A nanobody against a fungal cyanovirin-N domain protein

This site on a cyanovirin-N domain-containing protein from Agaricomycetes posed a mixed chemical problem. Nonpolar side chains lay beside acidic ones and the polar backbone at the end of a helix, so a binder had to cover greasy surface while compensating polar groups for the water it displaced. All structures and binding outcomes here were computed predictions, and none was measured.

Target sequence: MKFFTASLLSLSAVVLSVMGSTIPPATWTRIEDVSSEVNGNITALEKRGGPEYVTCYNSGTKIDRAPSVTCIDNFCASVFGTRLAPGQTVALRYYWGSFTILLSAQAINGCSWSIDKNCNRLLRKPLDECNTRGENGKQGGYVTDLCGQWRYDPGSNGSDE

Starting nanobody: DVQLVESGGGLVQPGGSLRLSCAASGRTVSTLDTGWFRQAPGKAREFVVAINRFGNTQDAVSLEGRFTISRDNAKNTVYLQINSLRPEDTAVYYCASSPIVGGLYLDLPELYDYWGQGTLVTVSS

The predicted pose of the binder on its target:
């Protein structure tokens, strides 16, 4: 099992310089794949749809919106087209200096489906519909429909170790 | 530790095709993001094409789709297919990999942990 190492910010990212250099767009220091392993048979791919219910976390790490948007965009581009078997979760944890951002998509209720262009919209629902007393201070949440659950979780939920 | 060895370079005619191989060891290519870069003499290293561990690809728009990446998990090898070769494609071609680079920044060489030694492609004019 791959263990987290407390990695220094990569030298490349740190060398983004003090004076006038072009800064690369990468702002996390590490990404970890924390997806579930699933041995399941897929009989049919379900269409996504139906009512979408947002559940907000009420405690934990609070972070700014901008890093969260950057990670959501990267996550959805990374996992686009991935097929989820029933119960399977695709999840990436982004290490961003003093905090982490966990993003995941899970097939629920025995459904199978493929991650599609709705990934960004769905993950932004808990980002923007939770913690609405300002643009920042985001603690996360998840959105659930009949076949899927998408989670946005700033790094205090089970990641302290 | 991951080691990458490129092969398949050589001298080719304009309009020809070539397939480069990047054989990986130490880790399965299905758990890596892998990219191809090239560097012509006196020029900066240039992004060519990449494939992430989920199978999504990113390619340099300026190369007009002439470069195709694929992955063979059984042989633990990533391939670069180069079609319609031009003299400006003459360069040393490098494969690079990391466990996760992501989906939007596969073109940034500084995000890749492991690099091969390169294989030379020469397109005679």
């Amino acid at each position: 099992m791959k263990f987290f190492t407390a990695s220094l910010l990569s030298l490349s990212a740190v060398v983004l310089s003090v004076m006038g250099s072009t800064i690369p767009p990468a702002t996390w220091t590490r990404i970890e794949d924390v997806s579930s392993e699933v041995n399941g048979n897929i009989t049919a791919l379900e269409k996504r749809g139906g009512p979408e219910y947002v559940t907000c976390y009420n405690s934990g790490t609070k972070i700014d919106r901008a890093p969260s948007v950057t990670c959501i965009d990267n996550f959805c581009a990374s996992v686009f087209g991935t097929r989820l078997a029933p119960g399977q979760t695709v999840a990436l944890r982004y290490y961003w200096g003093s905090f982490t951002i966990l993003l995941s998509a899970q097939a629920i209720n025995g459904c199978s489906w493929s991650i599609d262009k709705n990934c960004n919209r769905l993950l932004r629902k808990p980002l923007d519909e939770c913690n609405t007393r300002g643009e920042n201070g985001k603690q996360g949440g998840y959105v659930t429909d009949l076949c899927g659950q998408w989670r946005y979780d700033p790094g205090s939920n089970g990641s302290d170790e | 530790d991951v080691q990458l060895v490129e092969s398949g370079g050589g001298l080719v005619q304009p309009g020809g095709s070539l397939r480069l191989s990047c054989a990986a060891s130490g880790r399965t290519v299905s758990t890596l993001d892998t990219g191809w870069f090239r560097q012509a003499p006196g020029k900066a290293r240039e992004f060519v094409v990449a494939i992430n561990r989920f199978g999504n690809t990113q390619d340099a728009v300026s190369l007009e789709g002439r470069f195709t990446i694929s992955r063979d998990n059984a042989k633990n090898t990533v391939y670069l297919q180069i079609n319609s070769l031009r003299p400006e494609d003459t360069a040393v071609y490098y494969c690079a990999s990391s466990p996760i680079v992501g989906g939007l920044y596969l073109d940034l060489p500084e995000l890749y942990d492991y690099w091969g030694q390169g294989t030379l492609v020469t397109v005679s004019s």

Numbering runs sequentially along each chain, without an antibody scheme, and residues belong to the nanobody unless marked as the target's.

In the starting model, the binding loops CDR2 and CDR3 formed the interface. In CDR2, Asn52 hydrogen-bonded to the target backbone at Ser78, and Asn56 did so at Ser78 and Phe80. Arg53 formed a salt bridge with target Asp33, while Phe54 lay against target Ser78, Val79 and Leu92. In CDR3, Ile100 met target Ile31, the Gly103 backbone hydrogen-bonded to target Ser78, Leu104 rested on the target helix, and Tyr105 met target Trp28. Each step was compared with the parent sequence, the best design up to that point.

Step 1. Arg53→Tyr and Phe54→Leu in CDR2, with Glu110→Leu in CDR3, were predicted to be severely damaging. The variant had no reliable pose, so its new contacts were unknown. Tyrosine could not keep the salt bridge to target Asp33, and leucine offered less surface than the phenyl ring. Either loss might have mattered, whereas Glu110 had made no stable contact.

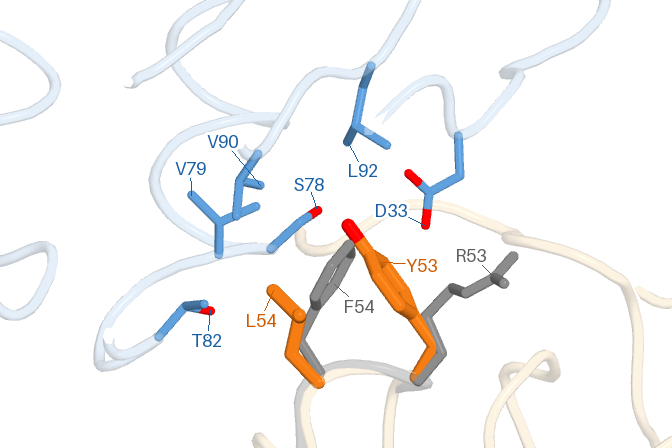
Arg53→Tyr and Phe54→Leu are overlaid on the parent pose near target Asp33, Val79 and Leu92, with old side chains gray, new ones orange and target residues blue. Throughout, dashed lines are the polar contacts of just the one model drawn; the description keeps to bonds found in a majority of the models.

Step 2. Asn52→Ser and Arg53→Tyr, together with Leu108→Pro in CDR3, were predicted to do heavy damage. No dependable complex emerged. The charge facing target Asp33 was again removed, serine may have been too short to reach the target backbone, and proline may have altered the loop. These effects could not be separated.

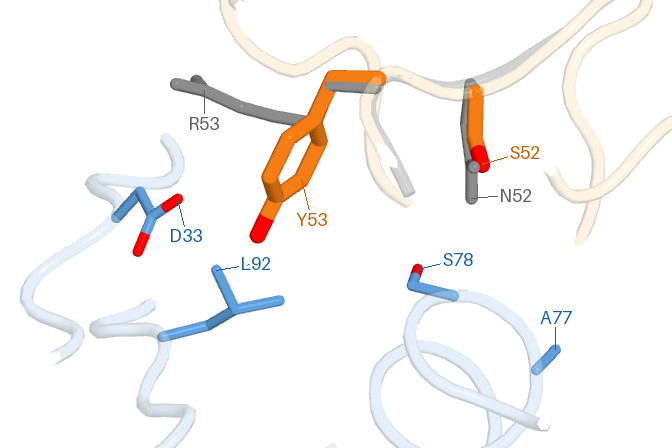
Arg53→Tyr and Asn52→Ser are overlaid on the parent pose beside target Asp33 and Ser78.

Step 3. Combining Phe54→Ile, Leu104→Ser and Glu110→Pro was predicted to be very damaging. Leu104 had covered Asp73, Asn74 and Ala77 on the target helix, so both loops gave up nonpolar bulk at once. That was a plausible cause, although the variant could not be placed well enough to check.

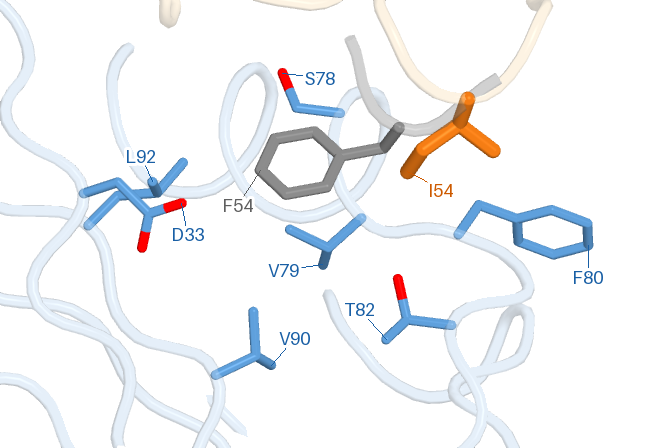
Phe54→Ile is shown with target Ser78, Val79, Val90 and Leu92.

Step 4. Asn56→Val in CDR2 was predicted to be tolerated, with essentially no change. The hydrogen bonds to the target backbone disappeared, and valine only grazed target Ala77, Ser78 and Phe80. Those bonds were apparently dispensable here, perhaps because they merely repaid the cost of stripping water from the amide. With no gain, Asn56 stayed.

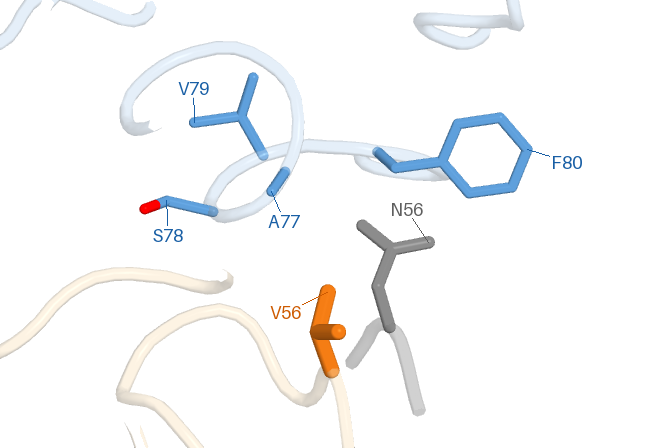
Asn56→Val is shown beside target Ala77, Ser78 and Phe80.

Step 5. On its own, Phe54→Ile was predicted to be severely damaging. The ring had lain between the target helix and Leu92 on a target strand, and with isoleucine no credible pose remained. Hydrophobicity alone therefore seemed insufficient: a smaller, branched side chain probably could not match the ring's reach and flat face. This substitution could also have accounted for step 3.

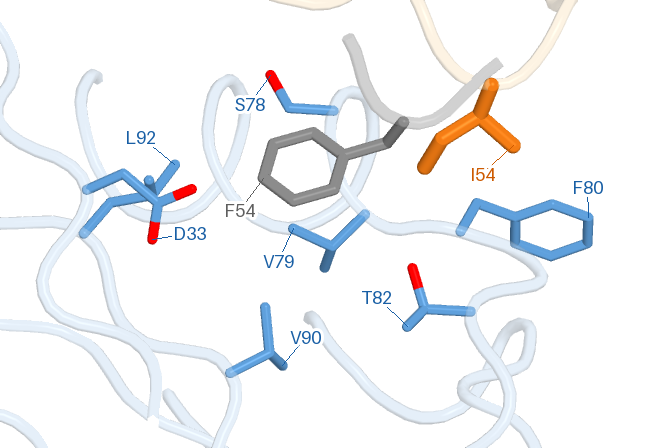
Phe54→Ile is shown among target Ser78, Val79, Val90 and Leu92.

Step 6. For Arg27→Tyr in CDR1 with Pro99→Ala and Gly103→Asn in CDR3, the prediction was strongly damaging. The binding mode became uncertain. Only Gly103 had held a steady contact, to target Ser78, and a side chain there may have crowded the helix. Losing the proline might also have loosened CDR3.

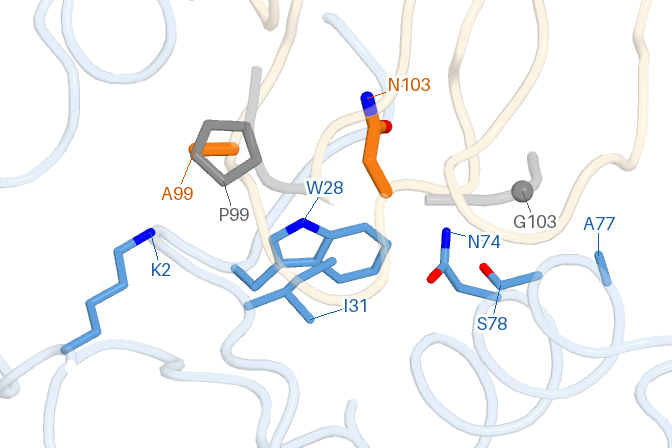
Gly103→Asn and Pro99→Ala are overlaid on the parent pose with target Trp28, Ile31, Asn74 and Ser78.

Step 7. Thr34→Ser in CDR1, with Ile100→Glu and Leu108→Lys in CDR3, was predicted to be highly damaging. No trustworthy pose was found. Of these positions, only Ile100 had consistently touched the target, at Ile31. Glutamate there may have been repelled by nearby target Asp33, but it was not tested alone.

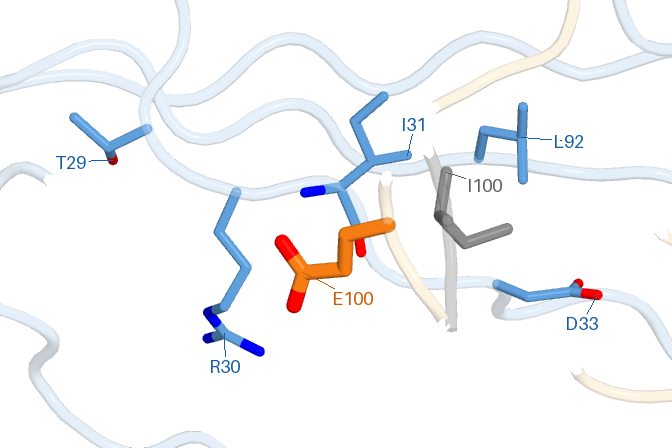
Ile100→Glu is overlaid on the parent pose near target Arg30, Ile31 and Asp33.

Step 8. Leu108→Tyr in CDR3 was predicted to be advantageous. Leucine had made no lasting contact, whereas tyrosine settled against Pro24 in a target loop. The pose shifted, and Tyr105 gained contact with target Thr27. Aromatic faces pair well with proline rings, which may explain the benefit. This variant became the parent sequence.

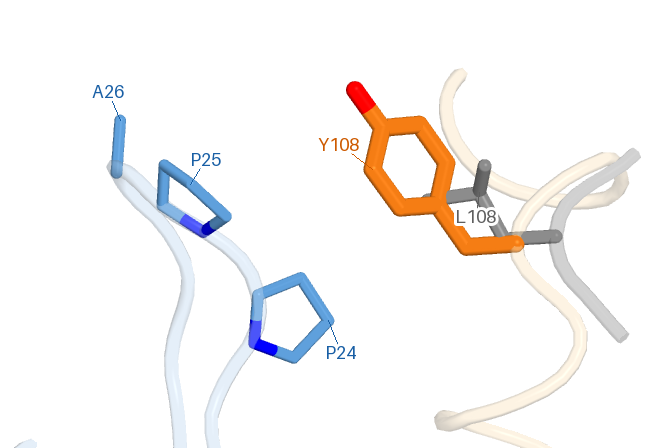
Leu108→Tyr is shown with target Pro24, Pro25 and Ala26.

Step 9. Together, Phe54→Val and the CDR3 substitutions Gly102→Asn and Leu111→Ser were predicted to be severely damaging. The nanobody could not be reliably positioned. Phe54 by now also reached target Val90, while Gly102 only skimmed the target and Leu111 had no regular partner. Given step 5, the small, branched valine was the likeliest cause.

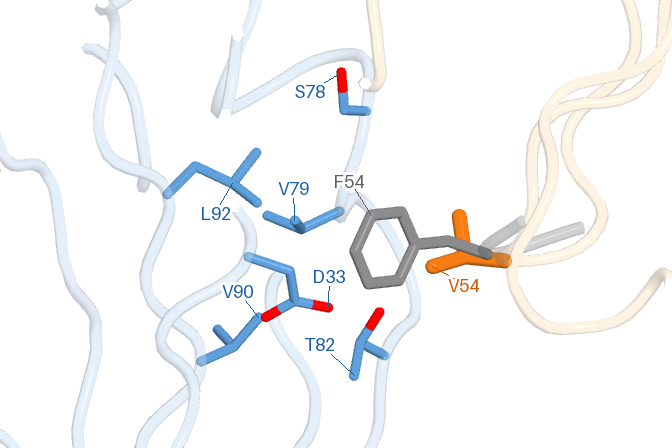
Phe54→Val is overlaid on the parent pose near target Val79, Val90 and Leu92.

Step 10. Phe54→Gly alone was predicted to do great damage. It removed the whole side chain that had joined target Ser78 and Val79 to Val90 and Leu92, and left no convincing pose. The result supported the view that this ring anchored CDR2.

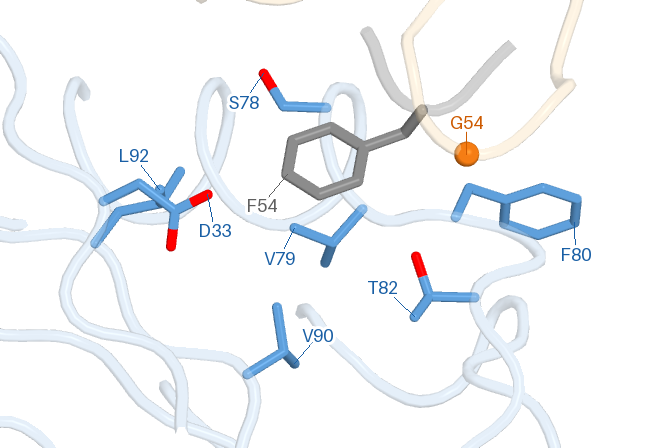
Phe54→Gly is shown with target Ser78, Val79, Val90 and Leu92.

Step 11. The combination of Thr34→Ser, Ile100→Lys and Leu104→Trp was predicted to be advantageous. Tryptophan kept leucine's contacts with target Asp73, Asn74 and Ala77 and extended to target Trp28. As the pose shifted, Val101 took over target Ile31 and Asp33 from position 100, and neither Lys100 nor Ser34 engaged the target steadily. Gly103 lost its hydrogen bond, and Tyr105 left target Thr27. The broad indole, spanning helix and loop, was a plausible source of the gain, but no substitution was isolated. All three entered the parent sequence.

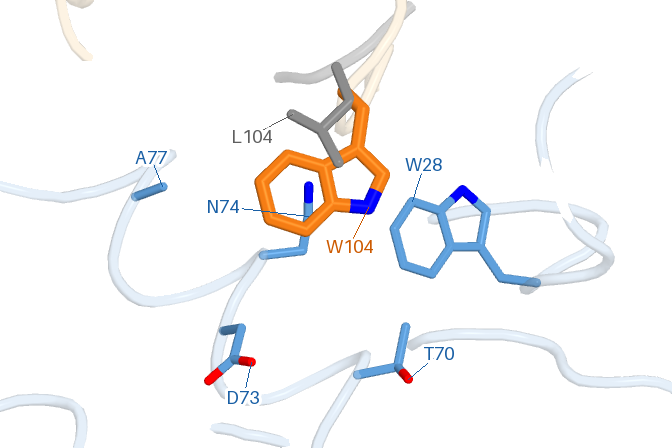
Leu104→Trp is shown with target Trp28, Asp73, Asn74 and Ala77, the old binder overlaid on the new pose.

Step 12. Phe54→Gly, Gly103→Phe and Trp104→Ser were jointly predicted to be very damaging. The aromatic side chains on either side of the target helix were gone, and a new ring at position 103 did not restore a defined pose. Phe54→Gly had already been enough to cause such damage in step 10.

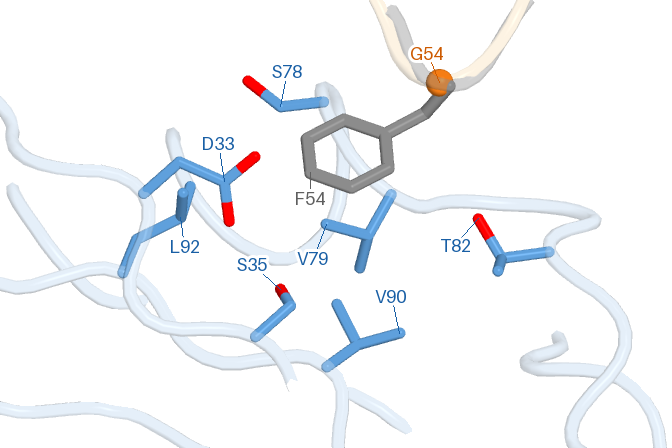
Phe54→Gly is overlaid on the parent pose near target Val79, Val90 and Leu92.

Step 13. With Tyr108→Glu, the predicted effect was severely damaging. In the parent sequence, Tyr108 now only brushed target Thr22, Ile23 and Pro24, yet replacing it left no reliable pose. Such light contacts did not explain so large a loss, though a carboxylate may have been poorly suited to this largely nonpolar loop.

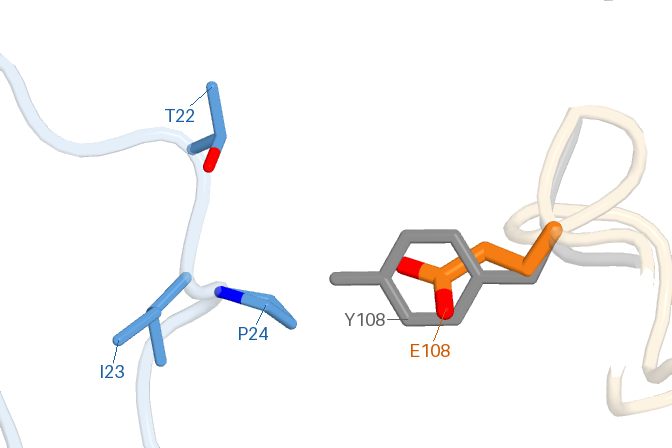
Tyr108→Glu is overlaid on the parent pose beside target Thr22, Ile23 and Pro24.

Step 14. Asn56→Ala was predicted to be strongly damaging. A methyl group could not hydrogen-bond to the target backbone at Ser78 and Phe80, and the placement became doubtful. Valine had shed the same bonds harmlessly in step 4, so either its extra bulk compensated or the newer parent sequence depended more on Asn56.

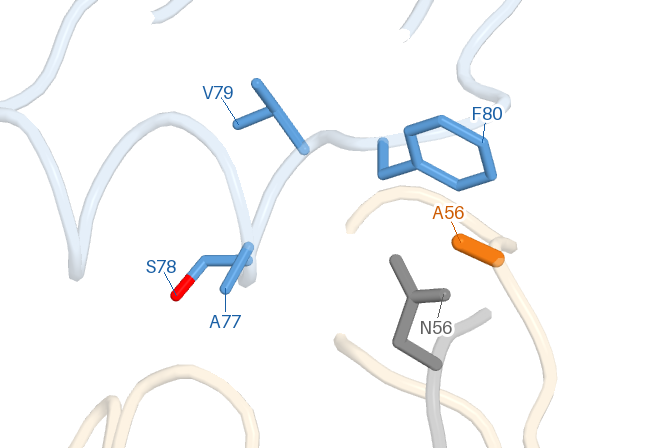
Asn56→Ala is shown beside target Ala77, Ser78 and Phe80.

Step 15. Asn56→Gln was also predicted to do severe damage. Glutamine kept the amide but carried it one methylene farther out, and no secure pose resulted. Alongside alanine and valine, this suggested that fit against the end of the target helix mattered more than simply having an amide.

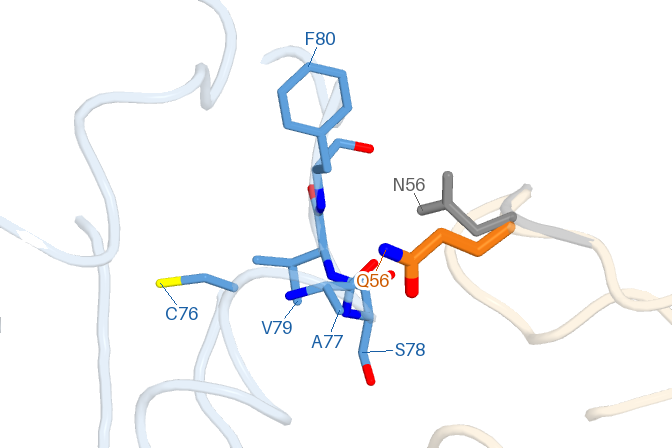
Asn56→Gln is overlaid on the parent pose near target Ala77, Ser78 and Phe80.

Step 16. Asn52→Thr, Trp104→Asn and Tyr105→Val were predicted to be highly damaging as a set. In a shifted pose, Thr52 kept the backbone bond to target Ser78. Asn104 hydrogen-bonded to target Asn74 but lost target Trp28 and Asp73, and Val105 gave up target Pro24 for glancing contacts. The backbones of Lys100, Val101 and Gly103 gained hydrogen bonds to the target, while Arg53 lost its salt bridge and Val101 left target Ile31. The new polar contacts apparently could not repay the lost packing and charge pairing.

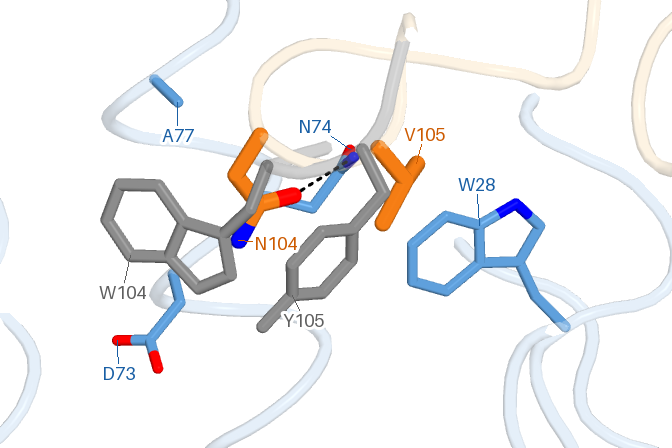
Trp104→Asn and Tyr105→Val are shown with target Trp28, Asp73, Asn74 and Ala77, the old binder overlaid on the new pose.

Step 17. For Phe54→Val, Asn56→Phe and Gly103→Val, the prediction was severely damaging. No pose could be trusted. Losing the ring at position 54 was probably sufficient, although added bulk at positions 56 and 103 may also have crowded the target helix.

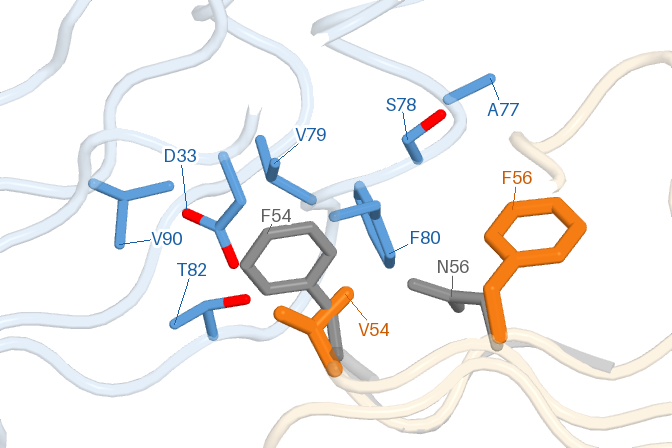
Phe54→Val and Asn56→Phe are overlaid on the parent pose near target Ser78, Val79, Phe80 and Val90.

The best design came from step 11 and carried Thr34→Ser, Ile100→Lys, Leu104→Trp and Leu108→Tyr. It was predicted to be far better than the start, with moderate confidence in its modelled interface.

Final nanobody: DVQLVESGGGLVQPGGSLRLSCAASGRTVSTLDSGWFRQAPGKAREFVVAINRFGNTQDAVSLEGRFTISRDNAKNTVYLQINSLRPEDTAVYYCASSPKVGGWYLDYPELYDYWGQGTLVTVSS

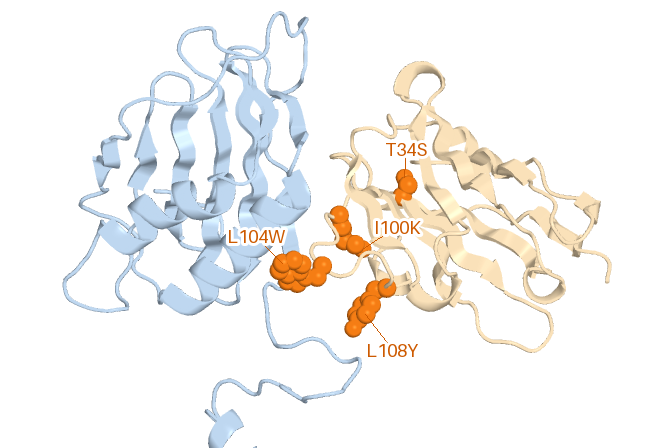
The final complex is shown with the target pale blue, the binder pale orange and the side chains that differ from the start as orange spheres.

The predictions favored aromatic side chains around the target helix. The clearest case was Phe54, against target Ser78, Val79, Val90 and Leu92. Tyrosine was preferred at position 108, near target Pro24. Trp104 linked the helix to target Trp28, supported by Val101 on the target strands and Tyr105 on target Pro24, although its benefit appeared only in combination. The best model also kept Arg53 opposite target Asp33, and the short amides of Asn52 and Asn56 against the target backbone.

The predictions argued against smaller, nonaromatic residues at position 54, glutamate at 108, and alanine or glutamine at 56, where valine was tolerated in the starting design. Less certainly, because these substitutions never came alone, they disfavored removing the charge at 53, placing an acid at 100, adding a side chain at 103, or putting a small polar residue at 104.